The surface this nanobody covered on FKBP1A, a peptidyl-prolyl isomerase, was a hydrophobic pocket lined with aromatic side chains, plus its rim. Part of that rim was charged, and part was a loop carrying histidine, proline, glycine and isoleucine. All the structures and binding effects below came from computer prediction, with nothing measured at the bench.

Target sequence: MGVQVETISSGDGRTFPKRGQTCVVHYTGMLEDGKKFDSSRDRNKPFKFTLGKQEVIRGWEEGVAQMSVGQRAKLIISPDYAYGATGHPGIIPPHATLVFDVELLKLE

Starting nanobody: DVQLQESGGGLVQAGGSLRLSCAASGSLSDFSYVGWWRQAPGKEREFVARISYDGSTKLADSVKGRFTISIDSAENTLALQMNRLKPEDTAVYYCFAYAMLDYWGQGTQVTVSS

Predicted complex (target, then binder):
């Protein structure tokens, strides 16, 4: 299934991340039942990654690339685009579909 | 890149203690979780302990009451104090950190003789 992008708040609709650009985001990661497992907002520090460098799970590589600057979206990510059959023991179970609330703050 | 380096492993007699340390090239406070896993010969890697960004801890049942996990902010190191060691604690112990990606150290051998 991969990743589904559901807009929460529109971005500018024009400025999309390109490979090699650094994406600056806030995110909250949740299991399907809504249980939070991680959040940059809780740490009060935006998260940065460079698109195309595989610094994030595949669902983010493909999902954030579809977002324009200023957009906030729900990314619904199948296990094969996330942590797969292994999961992250004690944090993310095997075969977990994940939901990320991601806001693309800016590109650098 | 984040690099993790374990130290403090070695040979110890049953009932003894060891303290493992893990140094990180980046600030440990930037991770959602930091912790320890271990792998005994012929077994899968198993969870030992973790400490979250907010200071909360979780330990595996097999080590509760014997092991303590902590962060030394001034030294930017993660520690695992292991007391009342048993032969079944023999394993390679791996430092681990998580923030979207998994980061693993190369491991340090702990051998507990009977």
């Amino acid at each position: 299934m991969g990743v589904q992008v559901e807009t929460i708040s529109s971005g500018d609709g024009r400025t999309f991340p390109k490979r090699g650009q650094t994406c600056v985001v806030h995110y909250t990661g949740m299991l399907e039942d809504g249980k939070k497992f991680d959040s940059s907002r809780d740490r009060n520090k935006p998260f940065k990654f460079t698109l195309g460098k595989q610094e994030v799970i595949r669902g983010w590589e493909e999902g954030v690339a579809q977002m324009s600057v200023g957009q906030r979206a729900k990314l619904i990510i199948s296990p094969d685009y996330a942590y797969g059959a292994t999961g992250h023991p004690g944090i993310i179970p095997p075969h977990a579909t994940l939901v990320f609330d991601v806001e693309l703050l800016k590109l650098e | 890149d984040v690099q993790l380096q374990e130290s403090g492993g070695g040979l110890v007699q049953a009932g003894g203690s060891l303290r493992l340390s893990c140094a990180a090239s980046g600030s440990l406070s930037d991770f959602s979780y930091v912790g320890w896993w271990r792998q005994a010969p012929g077994k899968e890697r198993e969870f030992v302990a973790r400490i979250s960004y907010d200071g909360s801890t979780k330990l595996a049942d097999s080590v509760k009451g014997r092991f303590t996990i902590s962060i030394d902010s001034a030294e930017n190191t993660l520690a695992l104090q292991m007391n009342r060691l048993k032969p079944e604690d023999t394993a390679v112990y791996y430092c681990f950190a998580y923030a979207m990606l998994d980061y693993w150290g190369q491991g340090t051998q702990v051998t507990v003789s009977s």

Numbering runs sequentially along each chain, with no antibody scheme. At the start, the binder's CDR3 put M100 into the pocket, while CDR1 and CDR2 met the rim. Each step applied one or two swaps to the best design so far, the current lead.

Step 1, M100I with D102H in CDR3, was predicted to be roughly neutral for binding. Isoleucine kept methionine's packing against target Y27, F47, V56, W60 and F100 and its backbone hydrogen bond to Y83, but no longer reached I57. Histidine preserved the hydrogen bond to target H88 and added packing against H88 and Y83. A small loss may have offset a small gain, or neither mattered much. The starting design stayed the lead.

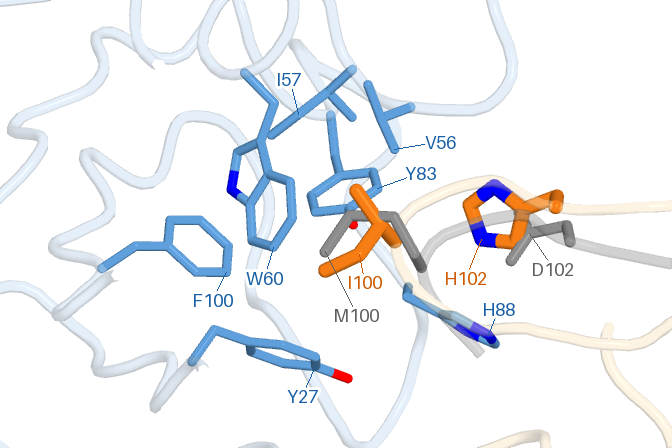
M100I and D102H with target Y27, V56, I57, W60, Y83, H88 and F100, showing old side chains in gray, new ones in orange and target residues in blue. Dashes in these pictures mark polar contacts in a single prediction; a bond that most other predictions lack is treated as absent in the text.

In step 2, taking on D30Q in CDR1 and Y98T in CDR3 brought a predicted loss of binding. Binder D30 had formed a salt bridge with target K45, while Y98 had hydrogen-bonded to target Y83 and lain against Y83 and H88. Glutamine lacks the charge and threonine lacks the ring, so either could have hurt. No reliable pose emerged to separate them.

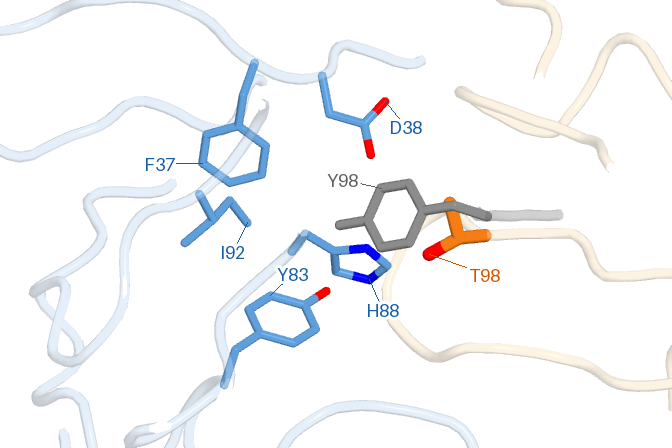
Y98T beside target F37, D38, Y83, H88 and I92.

Computed affinity after step 3, S32R and Y33F in CDR1, stood below that of the current lead. Binder S32 had hydrogen-bonded to target D38 and R43, and Y33 had rested on target I91. The variant could not be placed with confidence. Since phenylalanine keeps the ring, a long, positive arginine beside target R43 seemed the likelier problem, though it was not tested alone.

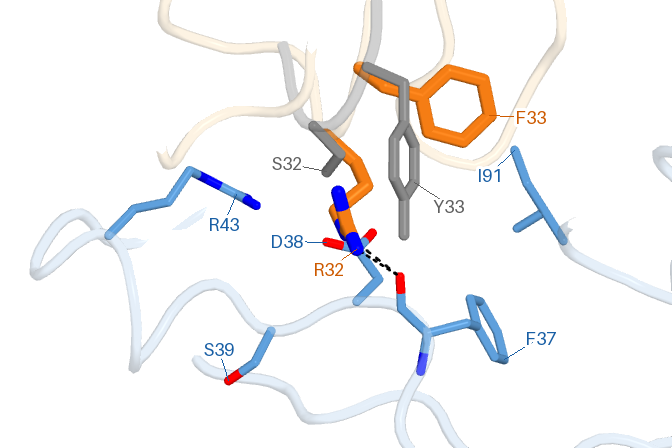
S32R and Y33F with target F37, D38, S39, R43 and I91.

Step 4's sequence, containing only Y98D, bound more loosely in the model. Its geometry was uncertain, but here the loss belonged to one position. Aspartate is too short to reproduce tyrosine's packing on target Y83 and H88, and it would bring a negative charge near target D38, both plausible costs.

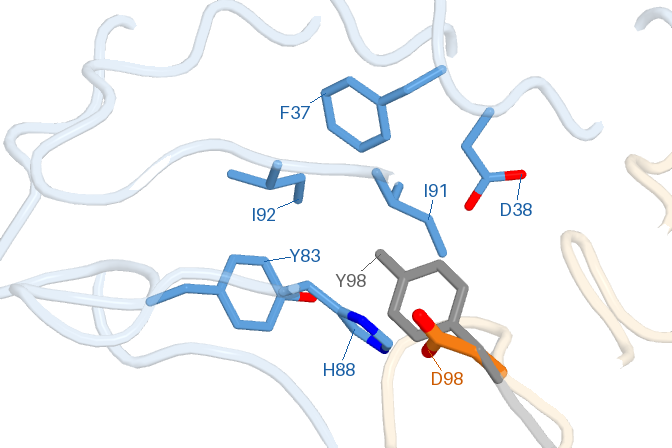
Y98D among target F37, D38, Y83, H88, I91 and I92.

The step 5 variant, Y53K in CDR2 with Y98M, was expected to bind less tightly than the current lead. Binder Y53 had hydrogen-bonded to target D42 and packed against D42 and R43. Lysine might in principle pair with that aspartate, and methionine is still hydrophobic, but no convincing complex formed. Giving up both flat rings probably cost more than flexible chains could repay.

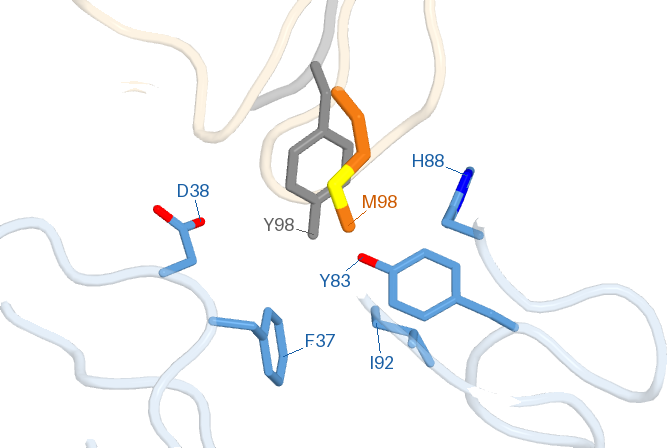
Y98M next to target F37, D38, Y83, H88 and I92.

Step 6 combined R50K in CDR2 with Y98H and was predicted to be detrimental. Binder R50 had hydrogen-bonded to the backbone of target G90 and leaned on I91. Both swaps look conservative, yet lysine has less reach and fewer hydrogen-bond donors than arginine, and histidine is smaller and more polar than tyrosine. Without a dependable structure, the blame could not be divided.

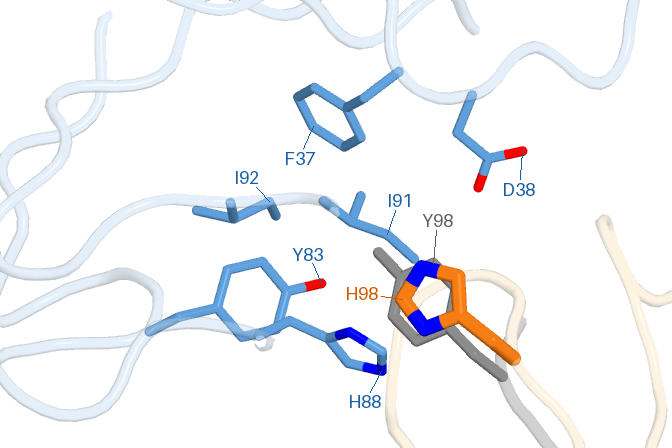
Y98H with target F37, D38, Y83, H88, I91 and I92.

Giving the binder S32L and Y53F in step 7 resulted in weaker modelled binding. Each swap removed a hydroxyl that had bonded to the charged rim, serine's to target D38 and R43 and tyrosine's to target D42. Leucine also added greasy bulk beside those charges. Crowding or lost polar contacts could explain the result, but the new arrangement was unresolved.

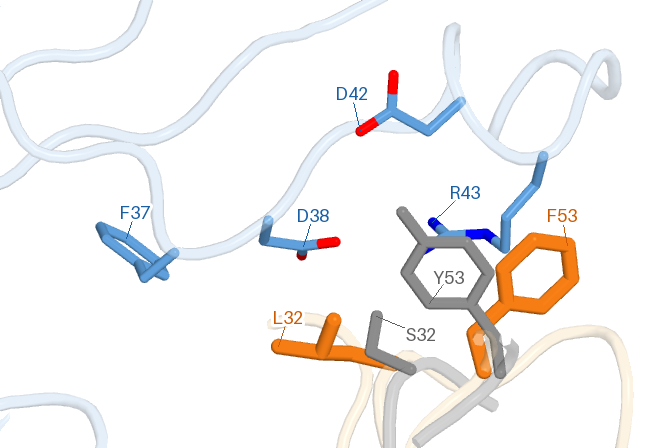
S32L and Y53F near target F37, D38, D42 and R43.

After step 8, S32G with L101W in CDR3, predicted affinity fell below the current lead's. Glycine removed the serine side chain that bonded to target D38 and R43, while tryptophan put a large ring where leucine had fitted against target E55 and V56. There was no trustworthy pose, and the pairing could not show what either swap did alone.

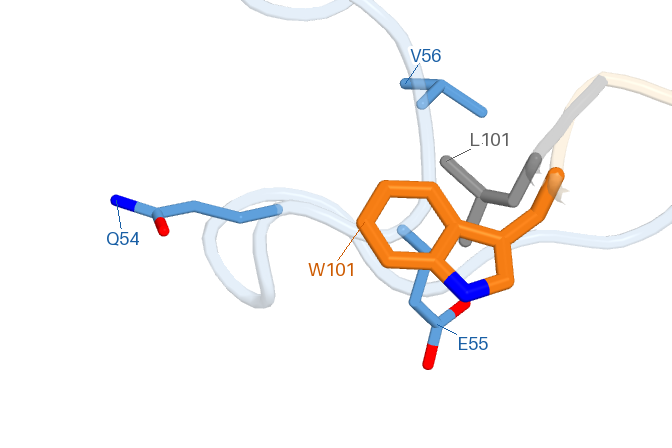
L101W beside target Q54, E55 and V56.

In step 9, the sequence containing D30A and Y98W bound more tightly in the prediction. Alanine gave up the salt bridge and only grazed target K45. Tryptophan lost tyrosine's hydrogen bond to target Y83, but kept the packing on Y83 and H88 and spread onto F37, D38 and I91.

A need for broad aromatic surface at binder position 98 would fit this result and the losses with threonine, aspartate, methionine and histidine. Still, Y98W was not isolated, so D30A may have contributed. Both swaps were carried forward in the new lead.

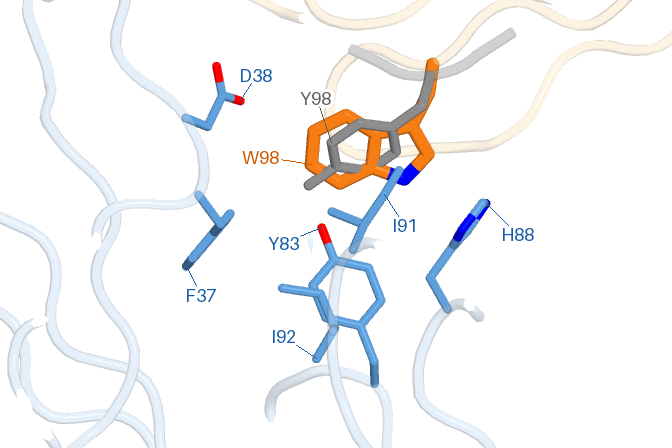
Y98W among target F37, D38, Y83, H88, I91 and I92.

The step 10 variant, S32R with Y33K, was computed to bind far less tightly than this lead. Binder Y33 had by now added a hydrogen bond to the backbone of target F37 to its packing on I91, and S32 still bonded to target D38 and R43. The variant found no settled position. Two long cations presumably disrupted those contacts and may have been repelled by target R43.

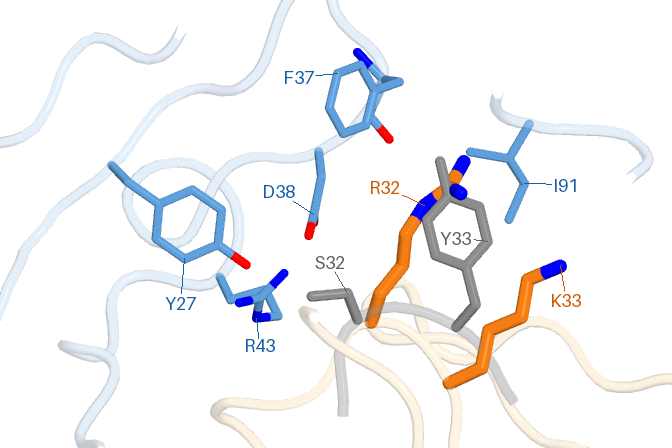
S32R and Y33K with target Y27, F37, D38, R43 and I91.

Step 11, S27F and S32K in CDR1, was predicted to be severely detrimental. Binder S27 had only brushed target K45, so it had little contact to lose, whereas S32 sat against target D38 and R43. Lysine there echoed the earlier losses with arginine and leucine, suggesting limited room. With no reliable pose, harm from the new phenylalanine could not be excluded.

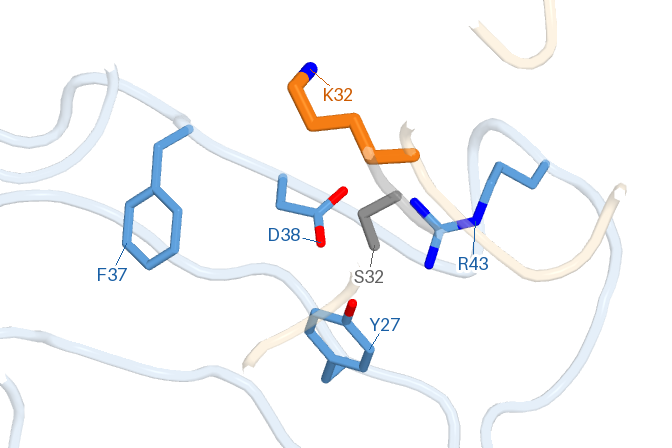
S32K near target Y27, F37, D38 and R43.

When the binder took on Y33F and R50K in step 12, the result was a large loss of predicted binding. Both original side chains had hydrogen-bonded to the target's backbone, Y33 at F37 and R50 at G90. Phenylalanine cannot make the first bond, and lysine may fall short of the second. The complex was too uncertain to confirm this, but backbone partners have little freedom to move toward a substitute.

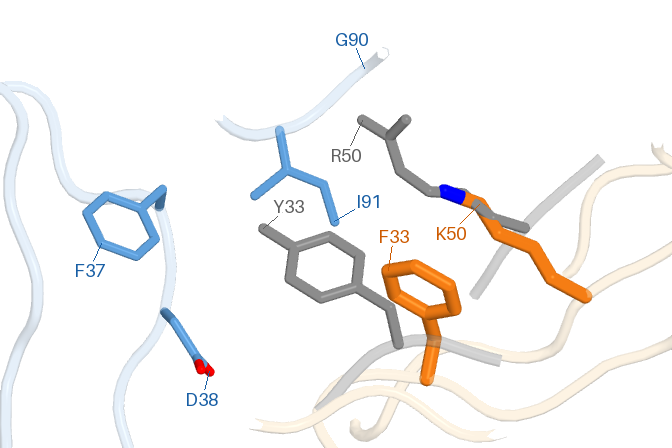
Y33F and R50K with target F37, D38, G90 and I91.

Modelled affinity after step 13, S32A and Y33N, stood far below that of the current lead. Alanine dropped the hydroxyl facing target D38 and R43, and asparagine was probably too short to span target F37 and I91 as tyrosine had. No credible pose was available, so pinning the loss on the missing ring remained a guess.

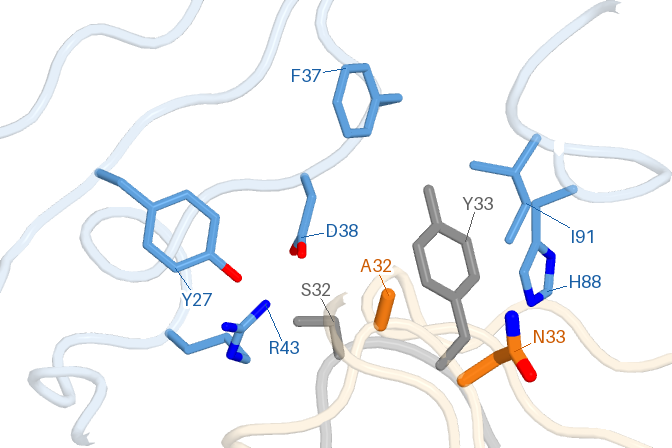
S32A and Y33N among target Y27, F37, D38, R43, H88 and I91.

Step 14's sequence, with S29T in CDR1 and Y53S, bound more loosely in the model. In the lead, binder S29 hydrogen-bonded to target K45, and Y53 lay across target K36, F37, D38 and D42. Neither replacement held a consistent contact. Serine could hardly cover the same stretch of rim as a ring, and threonine's extra methyl may have turned its hydroxyl away.

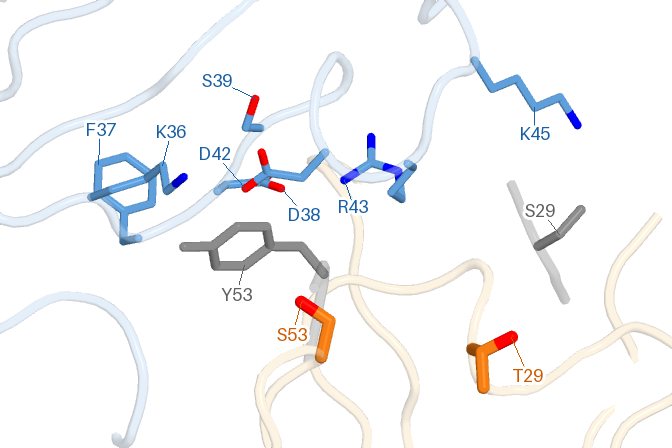
Y53S and S29T with target K36, F37, D38, D42, R43 and K45.

The step 15 variant, A99E with L101R in CDR3, was predicted to bind far more tightly than the current lead. Binder A99 had scarcely reached target F47 and E55, whereas glutamate packed against target R43 and F47 and formed a salt bridge with R43. Binder L101 had simply rested on target E55. Arginine made a salt bridge with it, packed on both E55 and F47, and hydrogen-bonded to the backbone of target K48.

The pocket-filling M100 was now flanked by charges that each met an opposite charge on the rim, a likely source of the gain, although their separate shares were unknown. Binder S32 also picked up packing on target D38, as did binder R50 on target G90. Both swaps joined the lead.

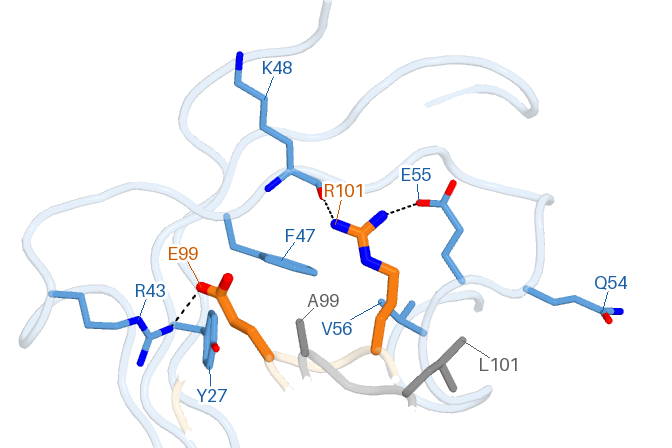
L101R and A99E with target Y27, R43, F47, K48, E55 and V56.

Step 16, F31D in CDR1 with R101H, was predicted to harm binding. Binder position 31 made only glancing contact with target R43 before and after. Histidine at 101 managed a hydrogen bond to the backbone of target E55 but lost arginine's salt bridge, packing and bond to K48, probably because it is shorter and mostly uncharged. Elsewhere, binder Y53 gained packing on target F37 and D38, while binder S32 lost its packing on D38. The contacts pointed toward R101H without isolating it, and neither swap was kept.

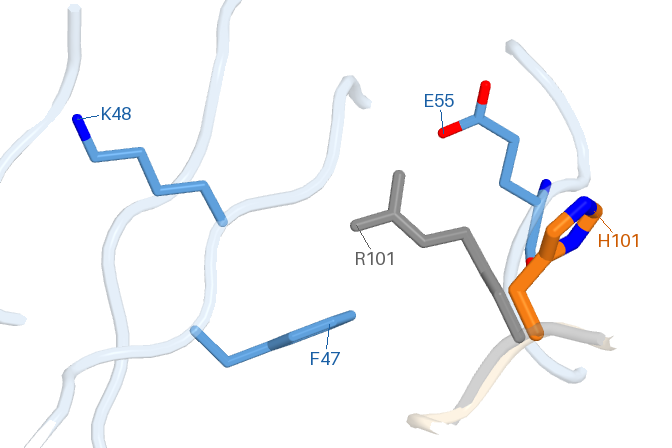
R101H beside target F47, K48 and E55.

In step 17, taking on S32G alone improved the computed binding. Serine had hydrogen-bonded to target D38 and R43 and packed on D38, while glycine hardly touched either, so these contacts did not explain the gain. Glycine may have freed the loop's backbone or made room near target R43, now paired with binder E99. The same swap had been part of a loss in step 8, but that was alongside L101W and in an earlier lead. This time it was kept.

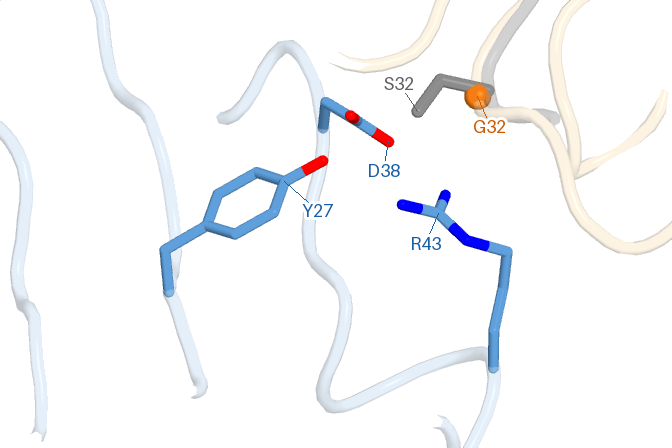
S32G with target Y27, D38 and R43.

That made the best design overall the one carrying D30A, S32G, Y98W, A99E and L101R. It had a confidently modelled interface and was predicted to bind far better than the start.

Final nanobody: DVQLQESGGGLVQAGGSLRLSCAASGSLSAFGYVGWWRQAPGKEREFVARISYDGSTKLADSVKGRFTISIDSAENTLALQMNRLKPEDTAVYYCFAWEMRDYWGQGTQVTVSS

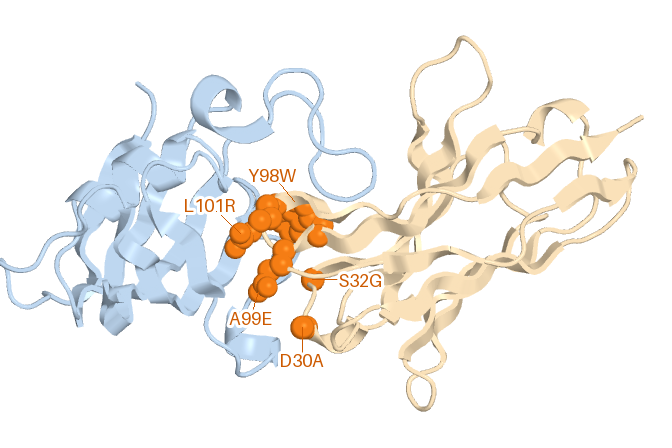
The whole final complex, with the target in pale blue, the binder in pale orange and the side chains that differ from the start as orange spheres.

For this target, the predictions favored a CDR3 with a hydrophobic center and charges matched to the rim. Binder M100 filled the pocket against target Y27, F47, W60 and F100, and isoleucine appeared tolerable there. Position 98 did best with a large aromatic covering target F37, D38, H88 and I91. An acid at 99 facing target R43, together with a long cation at 101 facing target E55, gave the largest predicted gain.

Around that core, the favored design kept binder Y33 and R50 bonded to the target backbone at F37 and G90, and the ring of binder Y53 over target D42 and R43. The binder's W37, F47 and F96, never varied, covered the target loop from H88 to I91, with binder D102 bonded to H88. Small residues suited binder positions 30 and 32: A30 reached target R43 through its backbone, and glycine beat serine at 32 once the other swaps were in place.

The predictions argued against bulky or positive side chains at binder position 32, smaller or nonaromatic ones at 98, and replacing Y33, R50, Y53 or R101, even with close relatives. Most of those warnings came from paired swaps, so they were less certain for any one residue than the warning against aspartate at 98.